Biochemist: The target is an LSM domain-containing protein from Euryarchaeota: MPAKRKYWDEFERNLGKLVEVHTFDGKVYRGFLSSYEEKHGNIYLERVKEKREIDGEERFEVVEGVGIAFRGHNVTRIIFLER

The starting antibody Fv, numbered sequentially along each chain, is: VH: QVQLTESGPGLVAPSQSLSITCTVSGFSSDFHPDHWVRQPPGKGLEWLVVIFQSGRAEYNSALKSRLSISKDNSKSQVFLKMNSLQTDDTAMYYCARVFNLDYWGQGTTLTVSS VL: DIELTQSPATLSVTPGDSVSLSCRASQSVEEQLHWYQQKSHESPRLLIKYIDEPASGIPSRFSGSGSGTDFTLSINSVETEDFGMYFCQQNYQYPFTFGGGTKLEIK

The predicted pose of the binder on its target:
Amino acid sequence: MPAKRKYWDEFERNLGKLVEVHTFDGKVYRGFLSSYEEKHGNIYLERVKEKREIDGEERFEVVEGVGIAFRGHNVTRIIFLER
Amino acid sequence: QVQLTESGPGLVAPSQSLSITCTVSGFSSDFHPDHWVRQPPGKGLEWLVVIFQSGRAEYNSALKSRLSISKDNSKSQVFLKMNSLQTDDTAMYYCARVFNLDYWGQGTTLTVSS
Amino acid sequence: DIELTQSPATLSVTPGDSVSLSCRASQSVEEQLHWYQQKSHESPRLLIKYIDEPASGIPSRFSGSGSGTDFTLSINSVETEDFGMYFCQQNYQYPFTFGGGTKLEIK
């Protein structure tokens, strides 16, 4: 219980801030944390960019026209990029 | 459809306290933060406070000593209290939802006058 | 506190003109700069979030640009319904702050 509360407290403190999400399919995304749902671990990002390899270089490319909802069980890691 | 509705006393005497309520409907998940913003007649917008799902709040430091915010998630209501009202607290008071203030209520007017 | 300075204070235009509204921040707000429209006797309405992303249902004539401390809201071919106040807002750092506004009025 206390460990789960500490985990979600970090999400709350990072609302509106840039985060990085890693998924089980190996993809990496960055976006602004817009909301989250504790019960299922779902998170929603806005202004989302996906890490891609273009001409041998890695960079983050805009995922056009959408926010992205991540189902909690598909997420392997979340990195809070702003302090 | 998303709706935010403010309700408050309208007219209050100086030195008294403001209590206003925002009722939020039309959201399927309620982890979004809520804000209060005010606008004096003919003037610009002043952000007052944000409250998160947990009840944690961040106040505008210029007003923090006079402001108190709370919420009742079961009723989807947010409550703002402001103490020691003066005439320059006369304004339209808005609640707004989501971190980027995506949704706004119609506002409730507060007039502070003797 | 991060101060947002909007200019000009008033823009007088004829419907069909294209205009640009400026917002300058006293320090970097990264991408956390948003634009609101407020028509007479109405609540503010979110127009543009994150500098250049239109909010849901916003006409394509509205666009945003800029970075860091210098931001612009552009209205291509102003329509009569566009007259009113325009505010920029930052939510990068507490307290969140609004610019003083630009009034768009008919010439």

Where do they meet?

Structural biologist: On a patch running from the target's helical Glu12 through Leu15 and Gly16 to strands carrying Phe32, Tyr36 and Glu46, with Arg47 in an adjoining loop. Every structure and outcome here is computed, not measured. I label antibody residues heavy-chain or light-chain; unlabelled ones are the target's.

Biochemist: The first round substitutes heavy-chain Phe31 to Leu and Phe99 to Asp, with light-chain Tyr92 to Val. What happens?

Structural biologist: It is predicted to bind far worse, and cannot be placed reliably. Heavy-chain Phe31, in CDR-H1, originally rests against Tyr36 and Glu37, and heavy-chain Phe99, in CDR-H3, covers Leu15 and Gly16. Light-chain Tyr92, in CDR-L3, only grazes Glu82. A charge against leucine is plausibly costly, but no substitution is isolated.

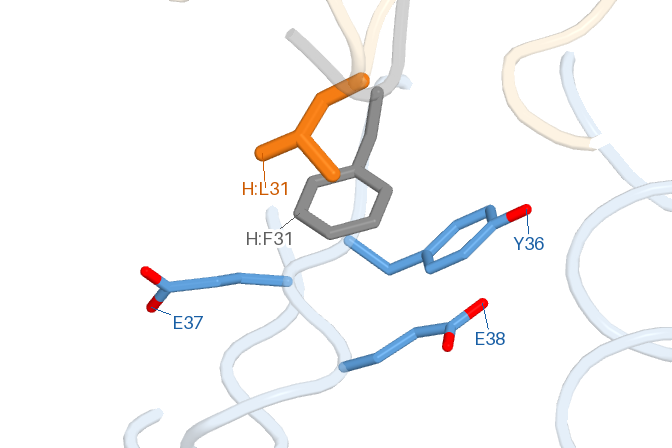
Heavy-chain Phe31 to Leu overlaid on the earlier pose, with the old side chain gray, the new orange, and target Tyr36, Glu37 and Glu38 blue. These views use one predicted model apiece and draw its polar contacts as dashes; only those that persist from model to model count as bonds in the text.

Biochemist: And heavy-chain Phe52 to Asn with Phe99 to Leu?

Structural biologist: A much poorer predicted binder, with no dependable pose. Heavy-chain Phe52, in CDR-H2, lies against Glu12 and Leu15, so both rings flanking Leu15 go at once, perhaps leaving it poorly covered.

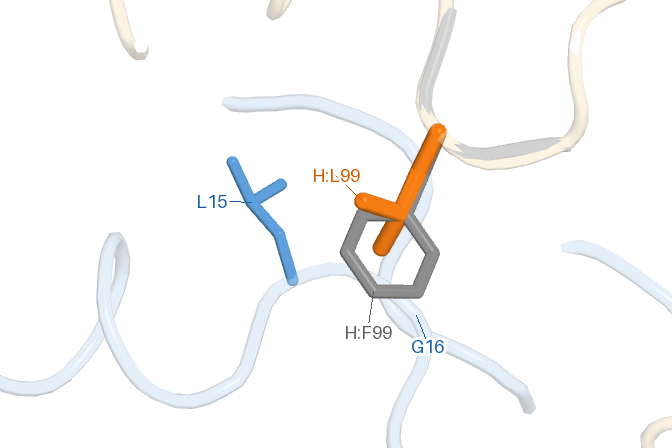
Heavy-chain Phe99 to Leu overlaid on the earlier pose, beside Leu15 and Gly16.

Biochemist: What about heavy-chain Phe31 to Leu with light-chain Tyr92 to Asp?

Structural biologist: Again it is predicted to bind far worse, with its placement uncertain. Leucine offers Tyr36 less flat surface, and aspartate could repel Glu82; either might matter.

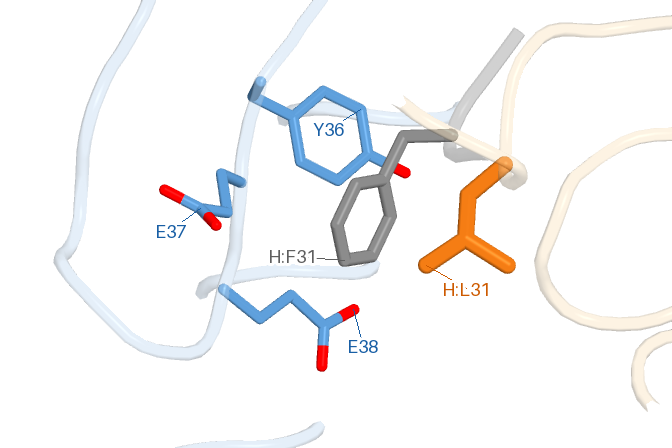
Heavy-chain Phe31 to Leu overlaid on the earlier pose, near Tyr36 and Glu37.

Biochemist: Next, heavy-chain Phe31 to Tyr and Pro33 to Phe, plus light-chain Glu31 to Tyr?

Structural biologist: That is a far poorer predicted binder, and no clear pose emerges. Light-chain Glu31, in CDR-L1, gives up the charge that pairs with Arg47, as well as its fit against Phe32. Heavy-chain Pro33 just brushes Leu15, and a ring there may crowd or reshape CDR-H1.

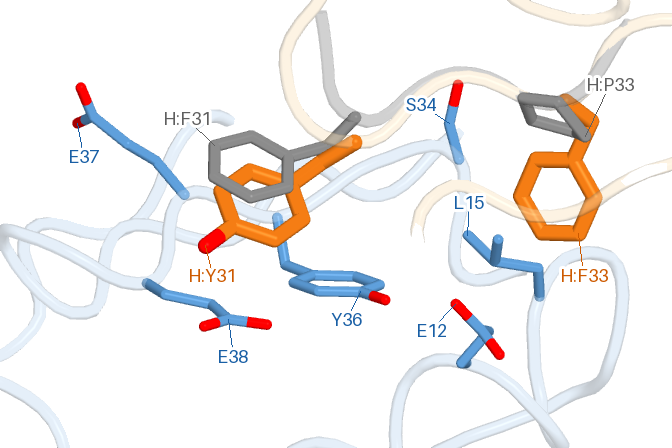
Heavy-chain Phe31 to Tyr and Pro33 to Phe overlaid on the earlier pose, near Leu15 and Tyr36.

Biochemist: How does heavy-chain Gln53 to Glu fare with light-chain Tyr50 to Phe?

Structural biologist: It is predicted to bind about as well, so the starting design remains the incumbent. Light-chain residue 50, in CDR-L2, loses its hydrogen bond to Glu46, but still packs against Phe32 and Glu46, keeps its backbone bond to Arg47 and now leans on that residue. Light-chain Glu31 gains a salt bridge to Lys49, while heavy-chain residue 53 stays peripheral. The hydroxyl looks dispensable here.

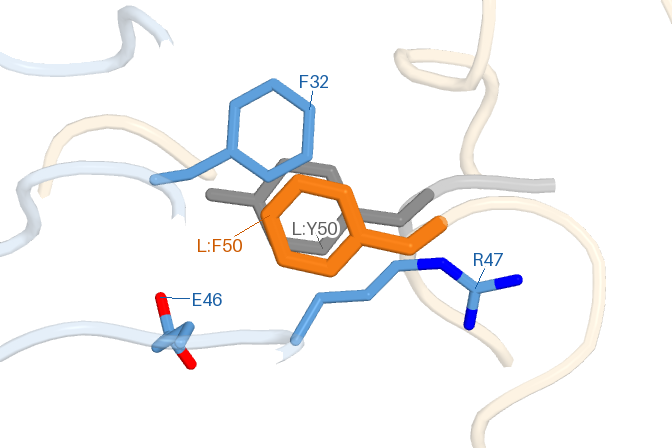
Light-chain Tyr50 to Phe among Phe32, Glu46 and Arg47.

Biochemist: And heavy-chain Phe99 to Tyr with light-chain Glu53 to Ser?

Structural biologist: Predicted binding is essentially unchanged, and neither is kept. The tyrosine covers Leu15 and Gly16 as phenylalanine does. The serine, in CDR-L2, turns a glancing contact with Arg47 into a hydrogen bond, without evident net gain.

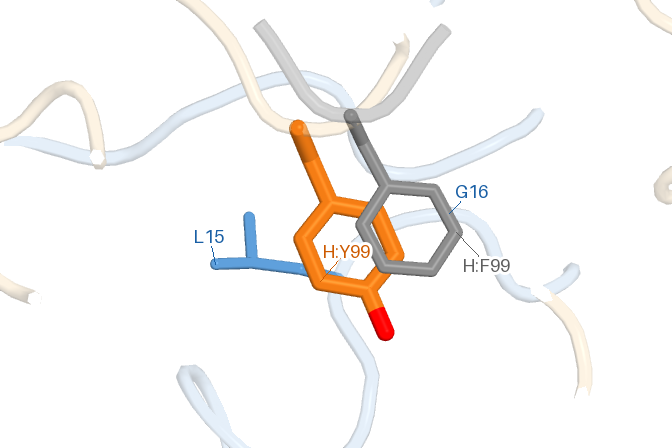
Heavy-chain Phe99 to Tyr beside Leu15 and Gly16.

Biochemist: Now heavy-chain Phe52 to Ile, with light-chain Tyr50 to Asn and Tyr92 to Lys?

Structural biologist: This variant is predicted to bind much worse and lacks a trustworthy pose. It removes rings from both Leu15 and Phe32, and the smaller replacements may not fill those spaces.

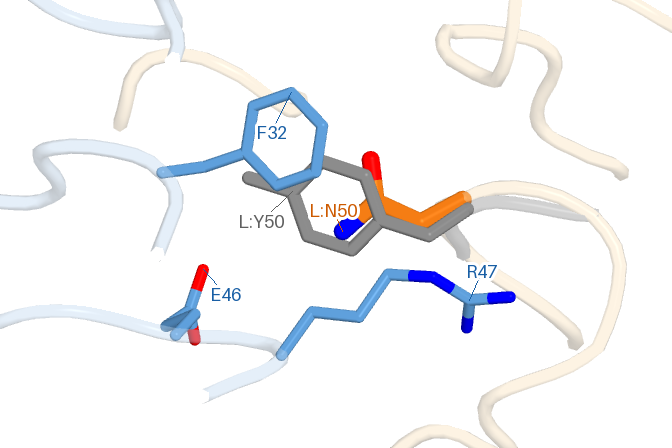
Light-chain Tyr50 to Asn overlaid on the earlier pose, near Phe32, Glu46 and Arg47.

Biochemist: What of heavy-chain Phe31 to Trp and Ser54 to Ala, with light-chain Tyr50 to His?

Structural biologist: Another far poorer predicted binder, its position unresolved. Alanine cannot make the side-chain hydrogen bond that heavy-chain Ser54 gives Glu12. Tryptophan adds bulk by Tyr36, and histidine is a smaller, more polar partner for Phe32. Their effects cannot be separated.

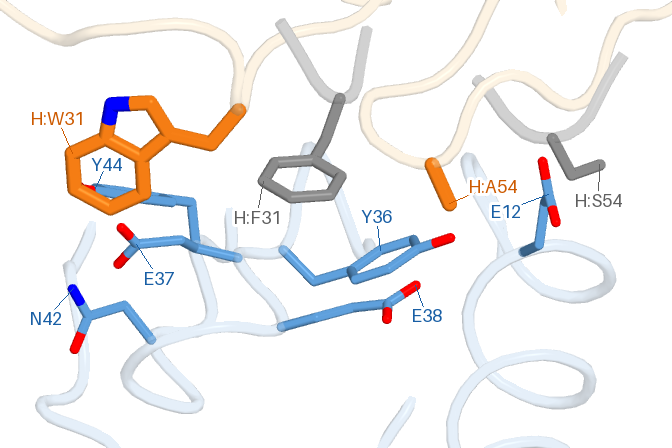
Heavy-chain Phe31 to Trp and Ser54 to Ala, near Glu12, Tyr36 and Glu37.

Biochemist: Then heavy-chain Gln53 to Tyr with Phe99 to Leu?

Structural biologist: It is predicted to bind far worse, with no convincing pose. Heavy-chain Gln53 hardly reaches Glu38, so suspicion falls on the leucine, shared with the second round, though it never appears alone.

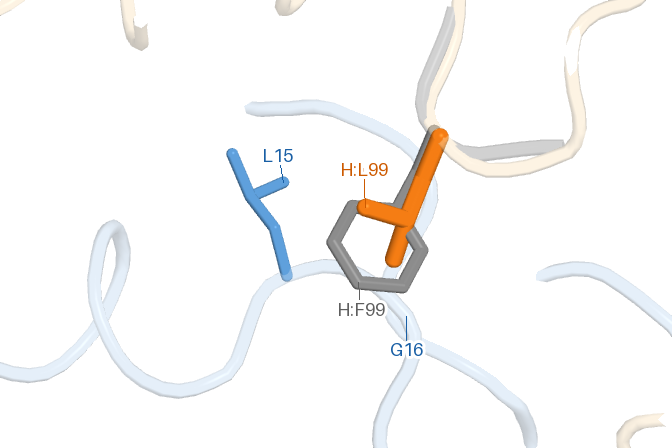
Heavy-chain Phe99 to Leu overlaid on the earlier pose, next to Leu15 and Gly16.

Biochemist: And heavy-chain Phe31 to Gln with Ser54 to His?

Structural biologist: A poorer predicted binder, by a smaller margin, and also uncertainly placed. The ring against Tyr36 goes, and histidine may be too large to reproduce serine's bond to Glu12.

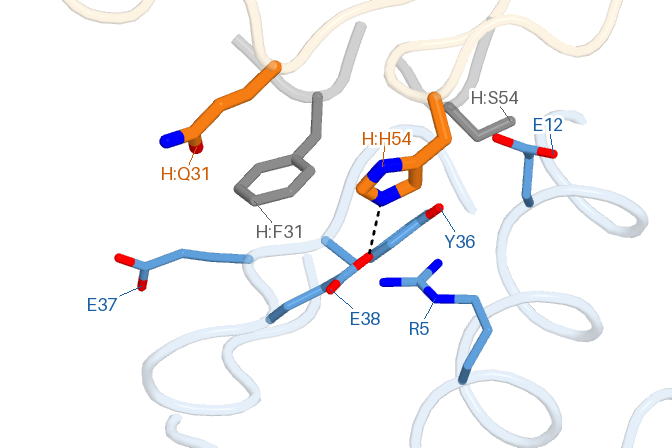
Heavy-chain Phe31 to Gln and Ser54 to His, near Glu12, Tyr36 and Glu37.

Biochemist: How about heavy-chain Phe99 to Ile with light-chain Asp52 to Tyr?

Structural biologist: This is a better predicted binder and becomes the incumbent. Isoleucine still covers Leu15 and Gly16, so a ring is unnecessary there; given the leucine variants, its branching may matter. Light-chain residue 52 trades a salt bridge with Arg47 for packing against it. Heavy-chain Asn100 and light-chain Tyr50 both lose hydrogen bonds to Glu46, so the contacts do not readily explain the gain.

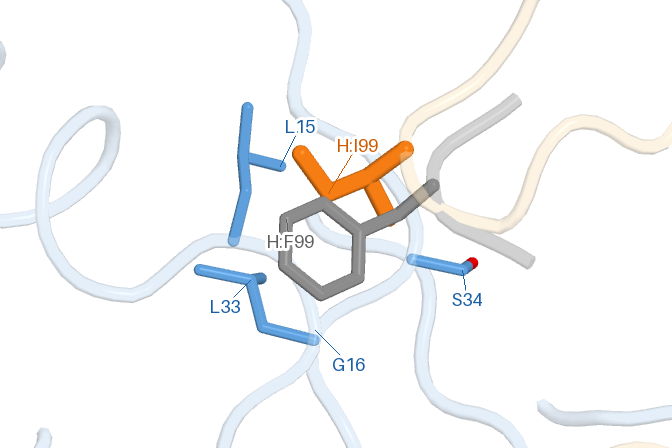
Heavy-chain Phe99 to Ile beside Leu15 and Gly16.

Biochemist: On that incumbent, heavy-chain Phe31 to Asn, with light-chain Glu30 to Gly and Tyr92 to Arg?

Structural biologist: It is predicted to bind better, and all three carry forward. Heavy-chain Asn31 still packs against Tyr36, now pairs backbone to backbone with it, and hydrogen-bonds to Glu38. A short polar side chain may let the loop approach the strand. Light-chain Gln32 also settles against Phe32. Light-chain residue 30 makes no lasting contact either way, while light-chain residue 92 loses the incumbent's backbone bond to Lys17 and only skims Glu82. The asparagine is the likeliest contributor, but is not isolated.

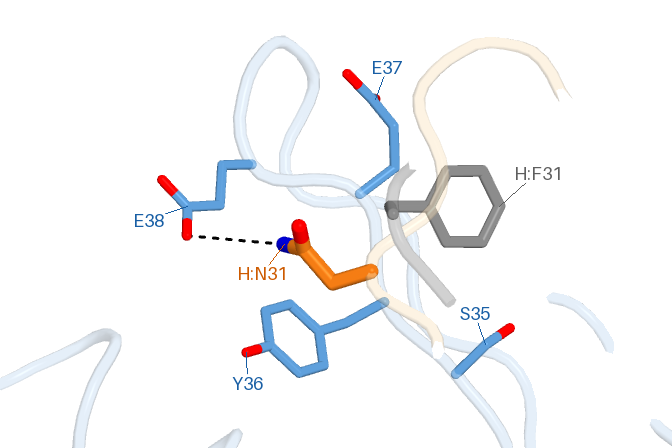
Heavy-chain Phe31 to Asn alongside Ser35, Tyr36, Glu37 and Glu38.

Biochemist: What about heavy-chain Ser29 to Leu, with light-chain Tyr52 back to Asp?

Structural biologist: It is predicted to bind much the same, so the incumbent stays. The Arg47 salt bridge returns, along with light-chain Tyr50's backbone bond to Arg47. But the leucine finds no steady partner, and heavy-chain Asn31 loses its backbone pairing and packing with Tyr36, which heavy-chain Gln53 now touches. Gains and losses may cancel.

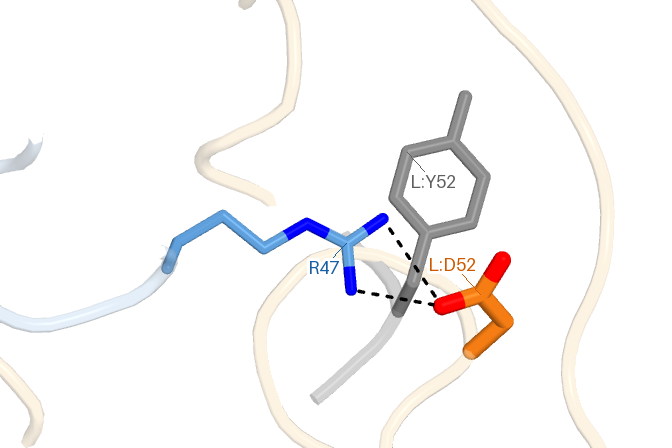
Light-chain Tyr52 to Asp beside Arg47.

Biochemist: And heavy-chain Ser54 to Asp with Arg56 to Tyr?

Structural biologist: A far poorer predicted binder, in a different pose. In the incumbent, these CDR-H2 residues hold Glu12 through hydrogen bonds and a salt bridge. Removing the positive charge and adding a negative one probably repels it. Both replacements end up at Arg47 instead.

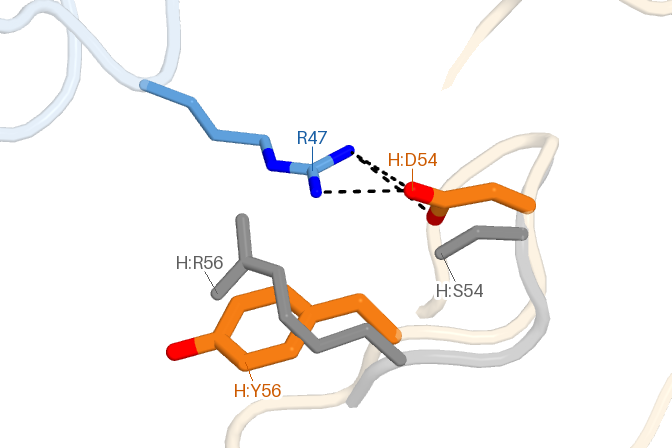
Heavy-chain Ser54 to Asp and Arg56 to Tyr near Arg47, with the old binder overlaid on the new pose.

Biochemist: What about heavy-chain Asp30 to Leu, with light-chain Tyr52 to Asp?

Structural biologist: The pair is predicted to bind better and becomes the incumbent. Heavy-chain Asp30 only skirts Tyr36 and Glu37, whereas leucine packs against Tyr44 and removes a negative charge near Glu37. The Arg47 salt bridge returns, and heavy-chain Gln53 gains a backbone bond to Glu12. Since the same reversion brings no net gain alongside heavy-chain Leu29, heavy-chain Leu30 probably makes the difference.

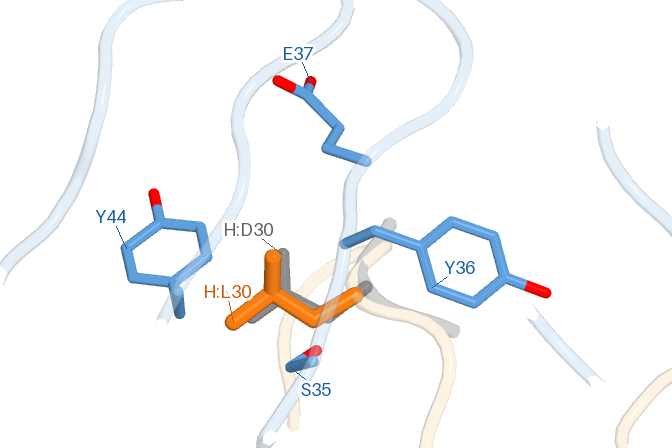
Heavy-chain Asp30 to Leu near Tyr36, Glu37 and Tyr44.

Biochemist: Which design is best overall?

Structural biologist: That one, a far better predicted binder than the start, though its interface is only moderately certain. It carries heavy-chain Leu30, Asn31 and Ile99, and light-chain Gly30 and Arg92, the last now forming a salt bridge with Glu82. Its sequence is: VH: QVQLTESGPGLVAPSQSLSITCTVSGFSSLNHPDHWVRQPPGKGLEWLVVIFQSGRAEYNSALKSRLSISKDNSKSQVFLKMNSLQTDDTAMYYCARVINLDYWGQGTTLTVSS VL: DIELTQSPATLSVTPGDSVSLSCRASQSVGEQLHWYQQKSHESPRLLIKYIDEPASGIPSRFSGSGSGTDFTLSINSVETEDFGMYFCQQNRQYPFTFGGGTKLEIK

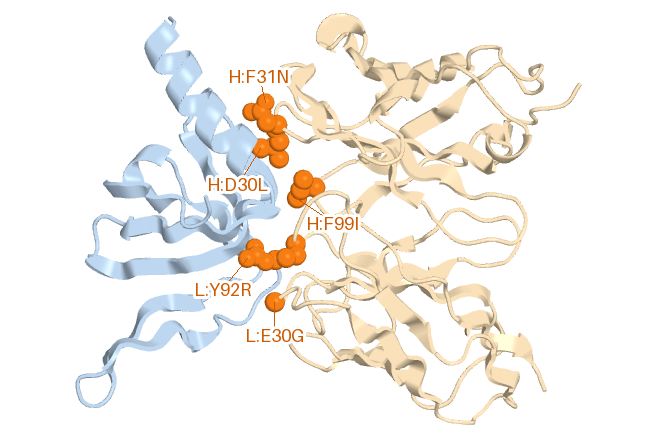
The final complex, target pale blue and binder pale orange, with side chains that differ from the start as orange spheres.

Biochemist: So what does this target want?

Structural biologist: The predictions favor nonpolar cover for Leu15 and Gly16, from heavy-chain Phe52 and isoleucine or a ring at heavy-chain 99. They favor a small hydrogen-bond donor and a positive charge for Glu12, as heavy-chain Ser54 and Arg56 provide. Along the strands, heavy-chain Asn31 suits Tyr36's backbone, and heavy-chain Leu30 suits Tyr44. Phe32 takes tyrosine or phenylalanine at light-chain 50, and Arg47 pairs with acids at light-chain 31 and 52, though the latter also tolerates tyrosine. They disfavor acid facing Glu12, aspartate or leucine at heavy-chain 99, and stripping the rings from heavy-chain 52 or light-chain 50, with the caution that each was seen only in combination.